# Nanobody mutations at the surface of a phosphoesterase

The target was a phosphoesterase from an Armatimonadota bacterium.

Target sequence: MKIGIMADSHDNLPKIRAAMELFAREGVGLILHAGDFVAPFAVRAMHGAPCRVLAVFGNNDGERVGLAKAFEAIGEVHPRIATAEVDGKRIGMVHQDELVAPIAAGNAFDLLVYGHTHRLDIRREGQTLIINPGEVGGWLTAKCTLVTLDTEQMEPKVWEV

Starting nanobody, numbered sequentially along the chain: QVQLQESGGGLVQAGGSLRLSCAASGTTLSINYSGWYRQAPGKEREFVATINRAGYTYYADSVKGRFTISRDNAKNTVYLQMNSLKPEDTAVYYCAVLTYGRRIRRYWGQGTQVTVSS

Predicted structure:
Amino acid sequence: MKIGIMADSHDNLPKIRAAMELFAREGVGLILHAGDFVAPFAVRAMHGAPCRVLAVFGNNDGERVGLAKAFEAIGEVHPRIATAEVDGKRIGMVHQDELVAPIAAGNAFDLLVYGHTHRLDIRREGQTLIINPGEVGGWLTAKCTLVTLDTEQMEPKVWEV
Amino acid sequence: QVQLQESGGGLVQAGGSLRLSCAASGTTLSINYSGWYRQAPGKEREFVATINRAGYTYYADSVKGRFTISRDNAKNTVYLQMNSLKPEDTAVYYCAVLTYGRRIRRYWGQGTQVTVSS
């Protein structure tokens, strides 16, 4: 199954919609959002998602009650860590980059997703594939990126939108 | 065990209409994502439409305005109303269901052939 991975969309509604269109076209069955939406209206832009969205809050997500309510129609958002299992692969997701090393050392996940830095990062630490999809917002890097991952091959693909 | 049974395919002239049905057993469609995909000869399977548990719908650009997805919760059945059909809509149409329990899984129907003649 393909999964979609995005982060740090920071209210960029056109790029959020482009991400949803790309994920639909690629036939993804789960969307991971590593946080920093920021406003509830940015979550409503994801109501066109072709599948469930699993998310964590980022450091800029201040309207948490409004965000959680907006997520009820399309998935769920977690305060600090979200987990899932797809095709026997264990998935963990956090926002903060400083959590990545201690979690990866625990060897609890096949995939660990994070955000916050706005920088693409695709690497392995032991058995764990670590992915930061970059930013959908584009405000810091001028590049709007996201990742699709085929869970059978565990091979990521980077997309610019 | 999840089973998906498509029906309603066939041969139709361009500009015509068809309604596809997908009856599900072993899962409840009202709490999952269900949708339609299609595969033309020599092409990869492509997304057509989806409906979530809240009834929110999403469509591929190529079918937007012509196709309508809907769900009958009492019959545990998802539909695709296809209007203004074009020869490029010719494909095998597959029902799909995404379930989001402890394990996230996608289930496929067997497919139903839709052929649009010019």
């Amino acid at each position: 199954m393909k999964i979609g991975i995005m982060a740090d969309s920071h209210d960029n509604l056109p790029k959020i919609r482009a991400a949803m269109e790309l994920f639909a076209r690629e036939g993804v069955g789960l969307i991971l959002h590593a946080g920093d939406f920021v406003a509830p209206f940015a979550v409503r832009a994801m109501h066109g998602a072709p599948c469930r969205v699993l998310a964590v809050f980022g450091n800029n997500d201040g309207e948490r009650v409004g965000l959680a309510k907006a997520f009820e129609a399309i998935g769920e958002v977690h305060p600090r860590i979200a987990t899932a299992e797809v095709d026997g692969k264990r998935i963990g997701m956090v926002h903060q980059d400083e959590l990545v090393a201690p979690i990866a050392a625990g060897n609890a996940f096949d995939l660990l997703v994070y955000g916050h830095t706005h920088r693409l990062d695709i690497r392995r630490e032991g058995q764990t594939l670590i992915i930061n999809p970059g930013e959908v917002g584009g405000w810091l890097t001028a590049k709007c990126t996201l990742v699709t991952l085929d869970t059978e091959q565990m091979e990521p693909k980077v997309w610019e939108v | 065990q999840v089973q998906l049974q498509e029906s309603g395919g066939g041969l139709v002239q361009a500009g015509g209409s068809l309604r596809l049905s997908c009856a599900a057993s072993g899962t409840t469609l009202s709490i999952n994502y269900s949708g339609w995909y299609r595969q033309a000869p020599g092409k990869e399977r492509e997304f057509v439409a989806t409906i979530n548990r809240a009834g929110y719908t999403y469509y591929a650009d190529s079918v937007k305005g012509r196709f309508t997805i809907s769900r009958d919760n009492a019959k545990n059945t998802v539909y695709l109303q296809m209007n203004s059909l074009k020869p490029e809509d010719t494909a095998v149409y597959y029902c799909a269901v995404l379930t989001y329990g402890r394990r996230i899984r996608r289930y496929w129907g067997q497919g139903t052939q839709v052929t649009v003649s010019s």

All structures and effects on binding came from computational prediction, and none was measured.

## CDR3 and its neighbours

The first variant changed R to P at position 103, where the arginine formed a salt bridge with target E85. Predicted binding was weaker than for the starting design, which remained the current lead. Proline merely rested against E85, although binder R102 gained hydrogen bonds to target T83. Proline may have constrained the loop beside binder I104, whose backbone paired with E85.

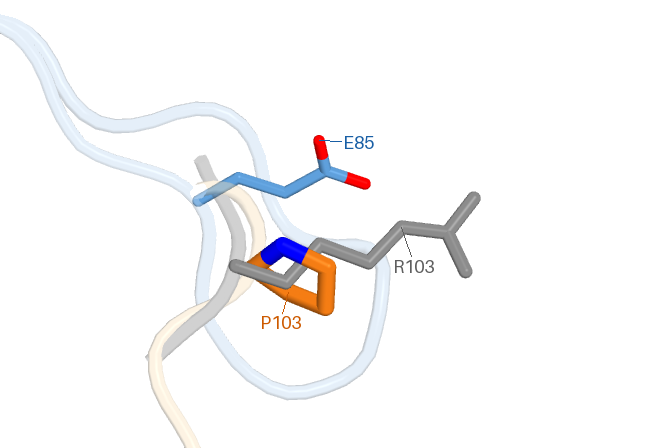
R to P at position 103 beside target E85, with the old side chain gray, the new one orange and target residues blue. Here and below, any dashes link polar atoms that lie close in one sampled model; the text follows the consensus of the predictions, so the two can differ.

The next variant combined Y to Q at position 33, R to Y at 53, Y to D at 100 and R to L at 106. All four original residues hydrogen-bonded to the target backbone, and both tyrosines lay against target R52. The predicted verdict was a severely impaired binder. No reliable bound structure emerged, and no single mutation could be blamed.

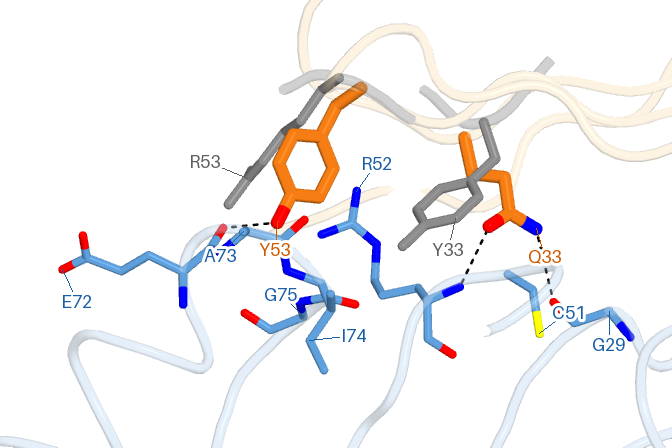
Y to Q at position 33 and R to Y at 53, with target C51, R52, E72 and I74.

Y to R at positions 33 and 100 came with Y to H at 56 and R to L at 105. Besides the tyrosines at target R52, this involved binder Y56, which lay on target H47 and G48, and R105, which grazed target M1. The expected effect was much weaker binding. The complex could not be placed with confidence, possibly because the new arginines brought positive charge close to R52.

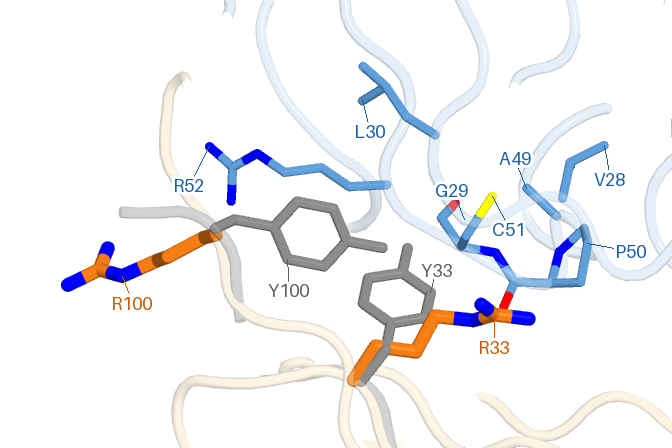
Y to R at positions 33 and 100, overlaid on the earlier pose near target P50, C51 and R52.

R to M at position 106 replaced a side chain that hydrogen-bonded to the backbone of target G27 and V28. This was a large predicted downgrade, leaving no dependable binding mode. Methionine is long and flexible but cannot donate hydrogen bonds, which suggested that this loop needed a polar partner.

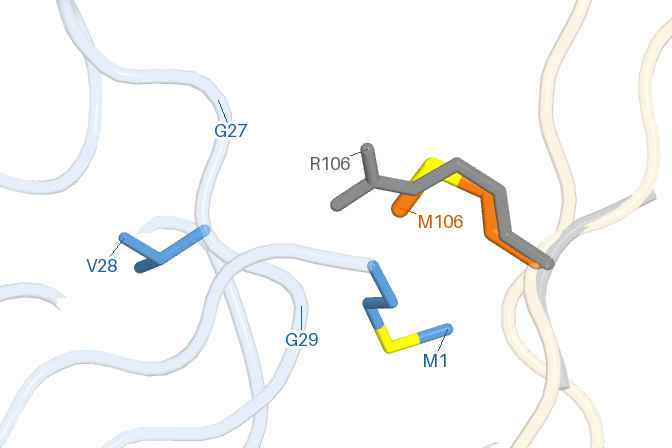
R to M at position 106, overlaid on the earlier pose near target M1, G27 and V28.

Another variant joined Y to T at position 33, Y to W at 56, L to R at 98 and R to L at 103. The original residues touched target P50 to R52, H47 and G48, M1 and G29, and E85, respectively. With these mutations in place, the binder was predicted to fall far short of the current lead. Its position on the target was uncertain, so the cause stayed unresolved.

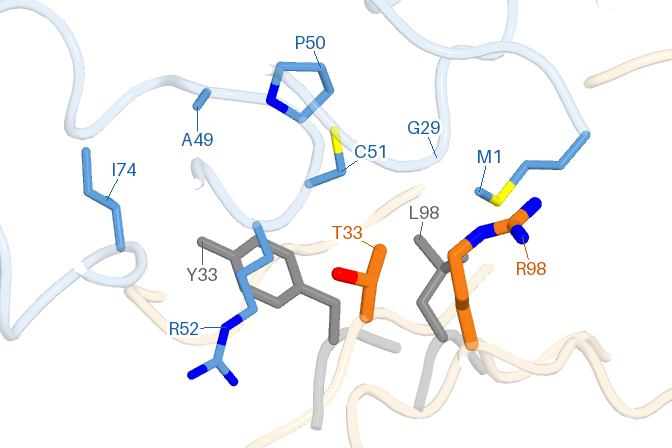
Y to T at position 33 and L to R at 98, with target M1, G29, P50 and R52.

R to L at position 106 exchanged the arginine at target G27 and V28 for a branched hydrocarbon. All told, this variant was expected to bind far more weakly. As with methionine, no convincing complex formed, again suggesting that a nonpolar side chain suited those backbone groups poorly.

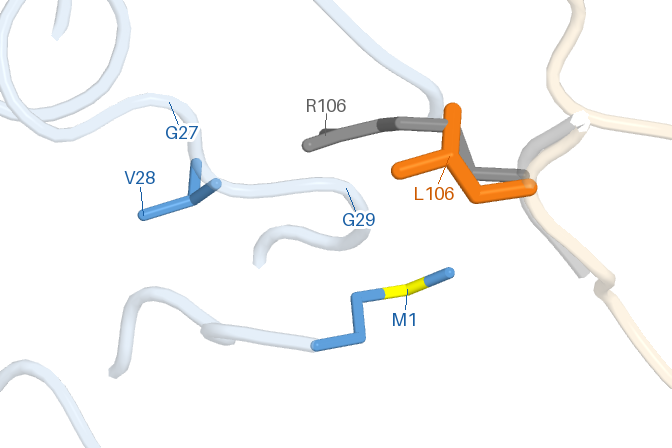
R to L at position 106, overlaid on the earlier pose near target G27, V28 and G29.

## CDR2 and the loop around target G48

T to I at position 28, Y to S at 58, L to T at 98 and R to Q at 106 were made together. Binder T28 had no lasting contact, Y58 covered target E21, A24 and G48, L98 lay on M1 and G29, and R106 bonded to G27 and V28. The set made the binder more potent in the prediction, and it became the current lead.

Binder S58 hydrogen-bonded to the G48 backbone, Q106 rested on M1, T98 made only slight contact and I28 made no steady one. Binder T50 also gained a hydrogen bond to target P50, Y56 reached target I74, and R53 no longer sat near the like-charged target R52. The small serine may have let CDR2 settle closer, but the gain belonged to the whole set.

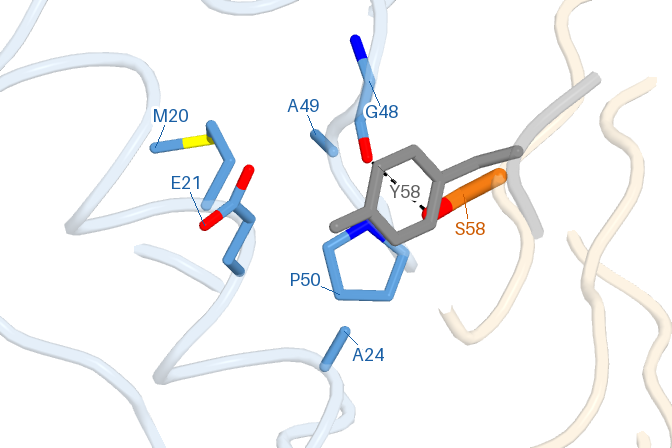
Y to S at position 58, with target E21, A24, G48 and P50.

The next variant carried Y to N at position 33, N to S at 52, T to A at 57 and S to R at 58. Binder Y33 lay across target P50 to R52, N52 and S58 bonded to the backbone of target A73 and G48, and T57 brushed H47 and G48. The computed verdict was a badly impaired binder. Binder N33 found backbone hydrogen bonds and R58 a salt bridge with target E21, but the CDR2 bonds to A73, G48 and P50 disappeared. The new polar contacts apparently could not replace that fit.

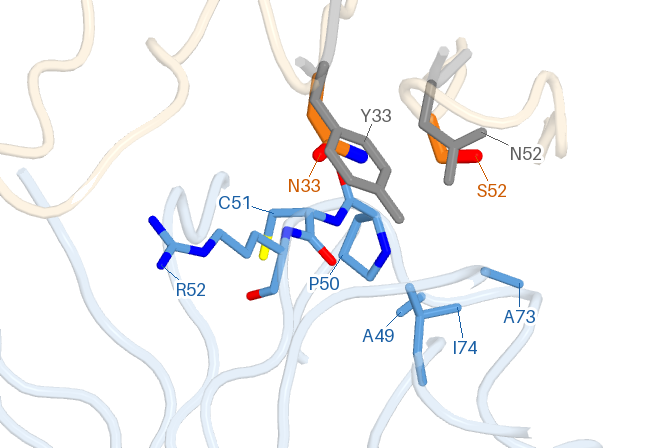
Y to N at position 33 and N to S at 52, with target P50, C51, R52 and A73.

T to L at position 57 altered a residue that only skimmed target H47 and G48. The predicted effect was weaker binding. Leucine made no steady contact, and the interface offered little explanation for the loss.

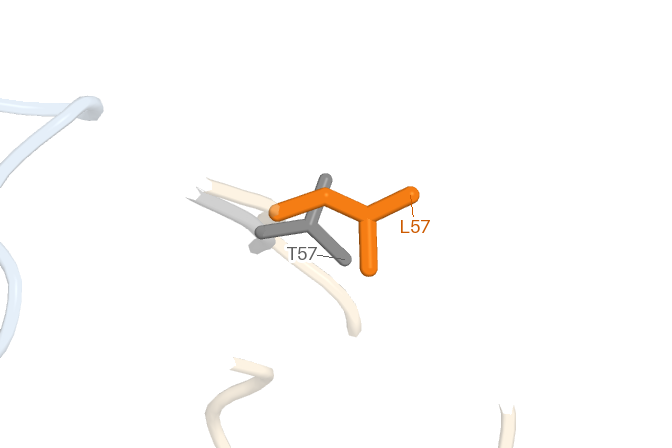
T to L at position 57, with no target residue close enough to be drawn.

## The surface around target R52

N to D at position 32 changed a CDR1 residue in slight contact with target R52. This was a predicted upgrade, and the variant became the current lead. Aspartate formed a salt bridge with R52, while binder Y100 gained contact with target L30 and Y33 lost its hydrogen bond to target C51. Adding a complementary charge with almost no change in size probably explained the gain.

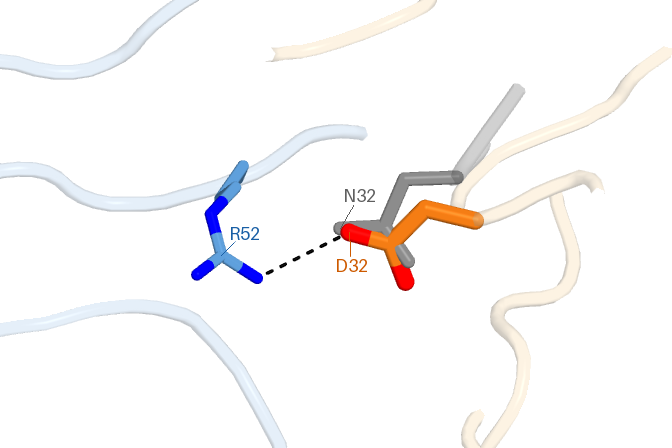
N to D at position 32 beside target R52.

Y to W at position 100 enlarged a residue that lay against target L30 and R52 and bonded to the backbone of G29 and R52. With tryptophan in place, the binder was predicted to underperform the current lead. Only the packing on R52 survived at this position, and contacts with target P50 and A73 were lost elsewhere. The bulkier ring may have pushed neighbouring parts of the binder out of place.

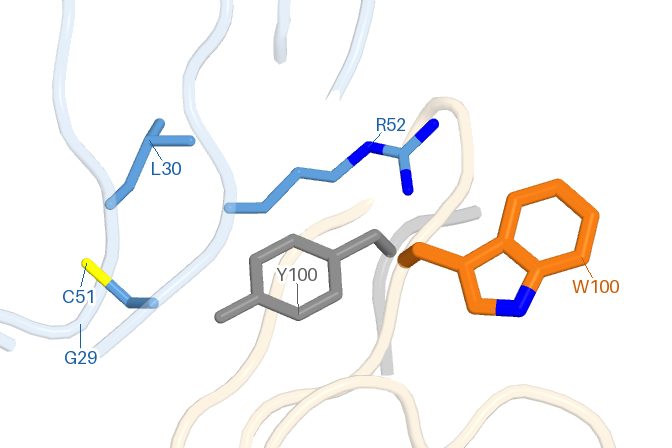
Y to W at position 100, with target G29, L30 and R52.

Y to D at position 33 was combined with T to K at 98 and R to Y at both 102 and 103. Binder Y33 covered target P50 to R52, T98 grazed M1 and G29, R102 grazed E85, and R103 formed the E85 salt bridge. Overall, modelled binding was far weaker, with no trustworthy arrangement of the two proteins. Losing the ring at 33 was a plausible but unisolated cause.

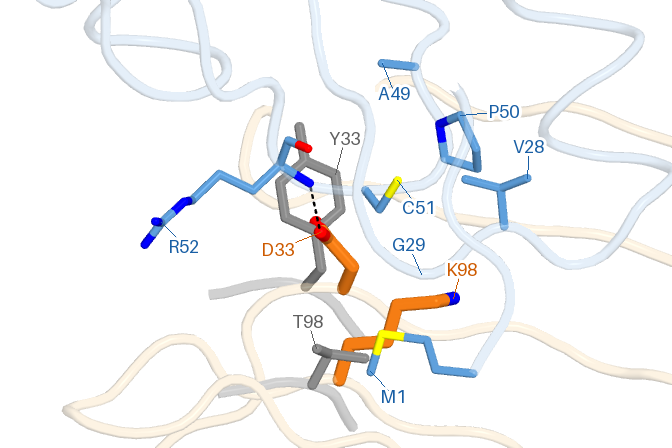
Y to D at position 33 and T to K at 98, with target M1, G29, P50 and R52.

Y to K at position 33 came with T to I at 50, Y to N at 56 and R to S at 105. Binder Y33 and T50 both held target P50, Y56 lay on H47, A73 and I74, and R105 brushed M1. These mutations left the binder much less potent in the prediction. It shifted on the target, with K33 bonding to the backbone of target G27 and V28, and binder D32 losing its salt bridge. Removing both aromatic rings may have loosened its seating.

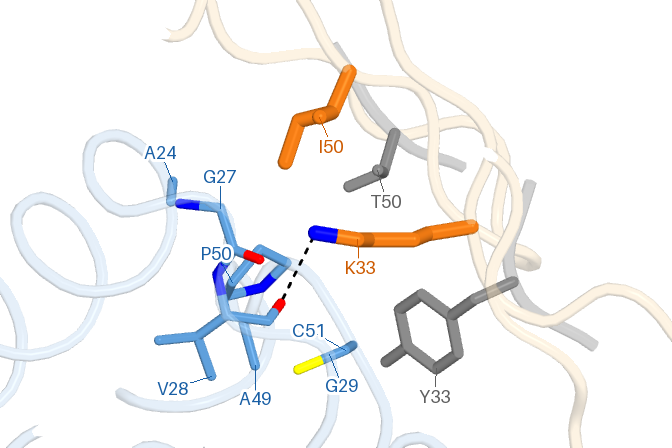
Y to K at position 33 and T to I at 50, with target G27, V28 and P50.

## Contacts near target A73, G29 and E85

A to M at position 54 lengthened a side chain resting on target A73. The predicted verdict was a roughly equivalent binder, and the mutation was not kept. Methionine still touched only A73, while binder Y56 lost contact with target I74. The extra length apparently found nothing useful to fill.

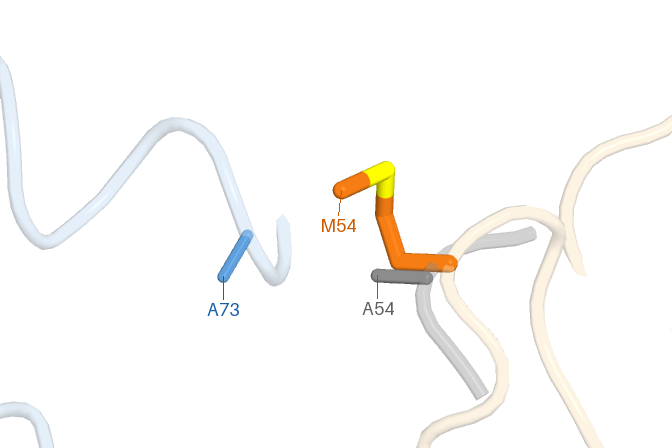
A to M at position 54 beside target A73.

Another variant combined T to L at position 57, S to T at 58, Y to L at 100 and I to L at 104. Binder T57 and S58 met the target's G48 loop, Y100 spanned G29, L30 and R52, and I104 lay on M1, L30 and V86 while pairing with the E85 backbone. The expected effect was much weaker binding. T58 added a hydrogen bond to target A49 and L104 kept most contacts, but L100 scarcely reached R52 and CDR2 lost packing. Leucine at 57, already unfavorable alone, may have contributed.

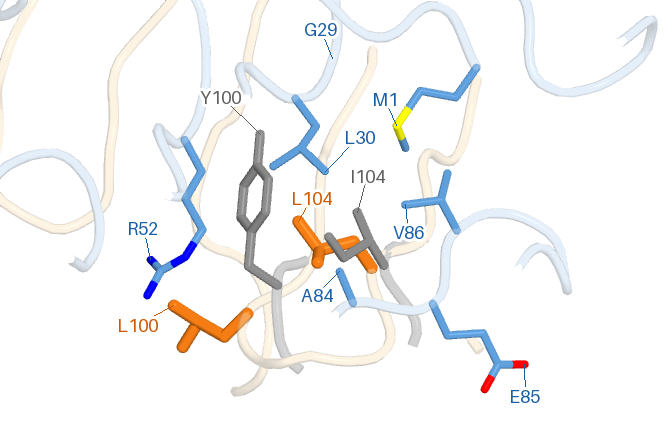
I to L at position 104 and Y to L at 100, with target L30, R52, E85 and V86.

Q to R at position 106 returned the starting residue to a site where glutamine now barely reached target M1. This counted as a predicted upgrade and gave a new current lead. Arginine lay against M1 and restored the hydrogen bonds to target G27 and V28, although binder I104 lost its M1 contact. Its reach and hydrogen-bond donors probably suited this loop, and the earlier gain had apparently come despite the glutamine.

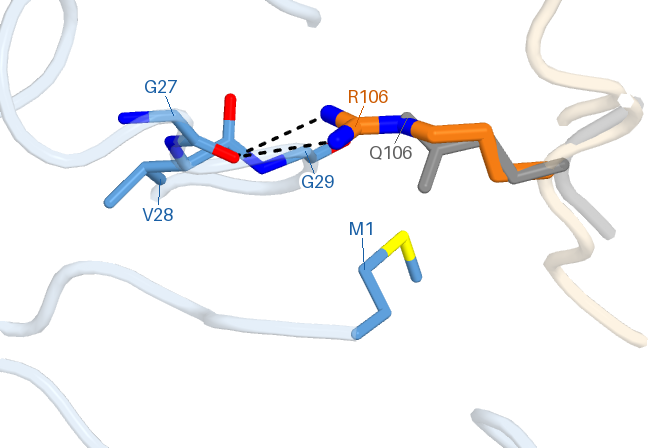
Q to R at position 106, with target M1, G27 and V28.

Y to R at position 100 replaced the ring on target L30 and R52, along with its hydrogen bonds to G29 and R52. With arginine in place, predicted binding about matched the current lead, which was retained. Arginine still lay against R52, while binder Y33 regained its bond to target C51 and I104 lost contact with target V86. The tyrosine's hydrogen bonds thus seemed dispensable, and positive charge was tolerated here, perhaps helped by binder D32.

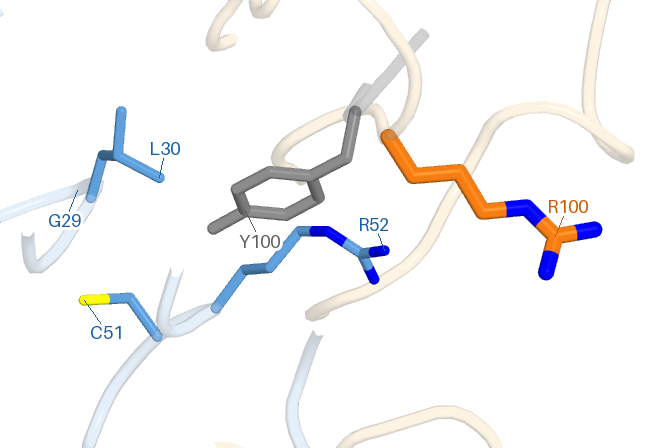
Y to R at position 100, with target G29, L30 and R52.

R to V at position 103 removed the side chain that lay on target E85 and formed a salt bridge with it. All told, the variant was predicted to bind about as well, and it was not adopted. Valine kept the packing. The salt bridge therefore seemed to add little, consistent with proline's earlier cost arising from its backbone.

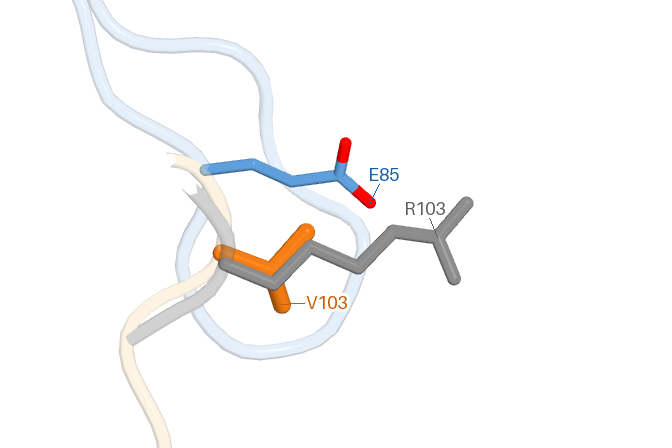
R to V at position 103 beside target E85.

## What the predictions favored

The best design carried T to I at position 28, N to D at 32, Y to S at 58 and L to T at 98, with arginine restored at 106. Its complex was modelled with confidence, and its predicted binding was far stronger than the starting design's.

Final sequence: QVQLQESGGGLVQAGGSLRLSCAASGTILSIDYSGWYRQAPGKEREFVATINRAGYTSYADSVKGRFTISRDNAKNTVYLQMNSLKPEDTAVYYCAVTTYGRRIRRYWGQGTQVTVSS

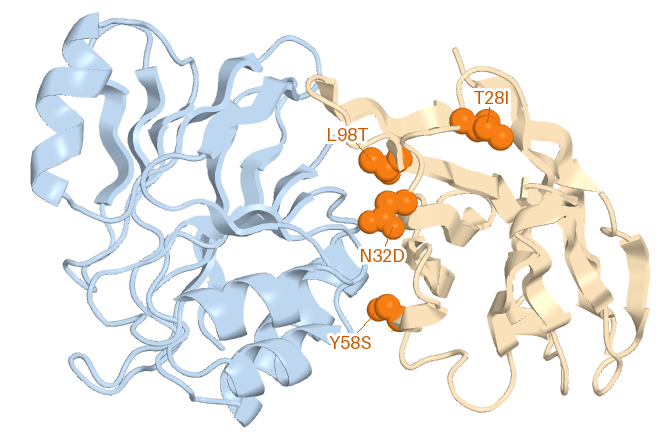
The final complex, with the target pale blue, the binder pale orange and side chains that differ from the start as orange spheres.

The clearest preferences, each tested alone, were aspartate at binder position 32 for target R52 and arginine at 106 for the backbone of target G27 and V28. The predictions also favored keeping binder Y33 across target P50 to R52: every variant replacing it fared far worse, though each carried other mutations.

Binder F47 and Y56 supplied further aromatic packing, while the small polar T50, N52 and S58 bonded to the target backbone. CDR3 paired its backbone with target E85 through positions 102 and 104, with the hydrophobic I104 against target L30 and V86. The individual worth of these contacts was not established.

Position 100 accepted tyrosine or arginine against target R52, 103 accepted arginine or valine, and 54 gained nothing from methionine. The predictions argued against methionine or leucine at 106, tryptophan at 100, proline at 103 and leucine at 57. Overall, they favored a binder that satisfied the target's exposed backbone and offered R52 a negative charge without crowding it.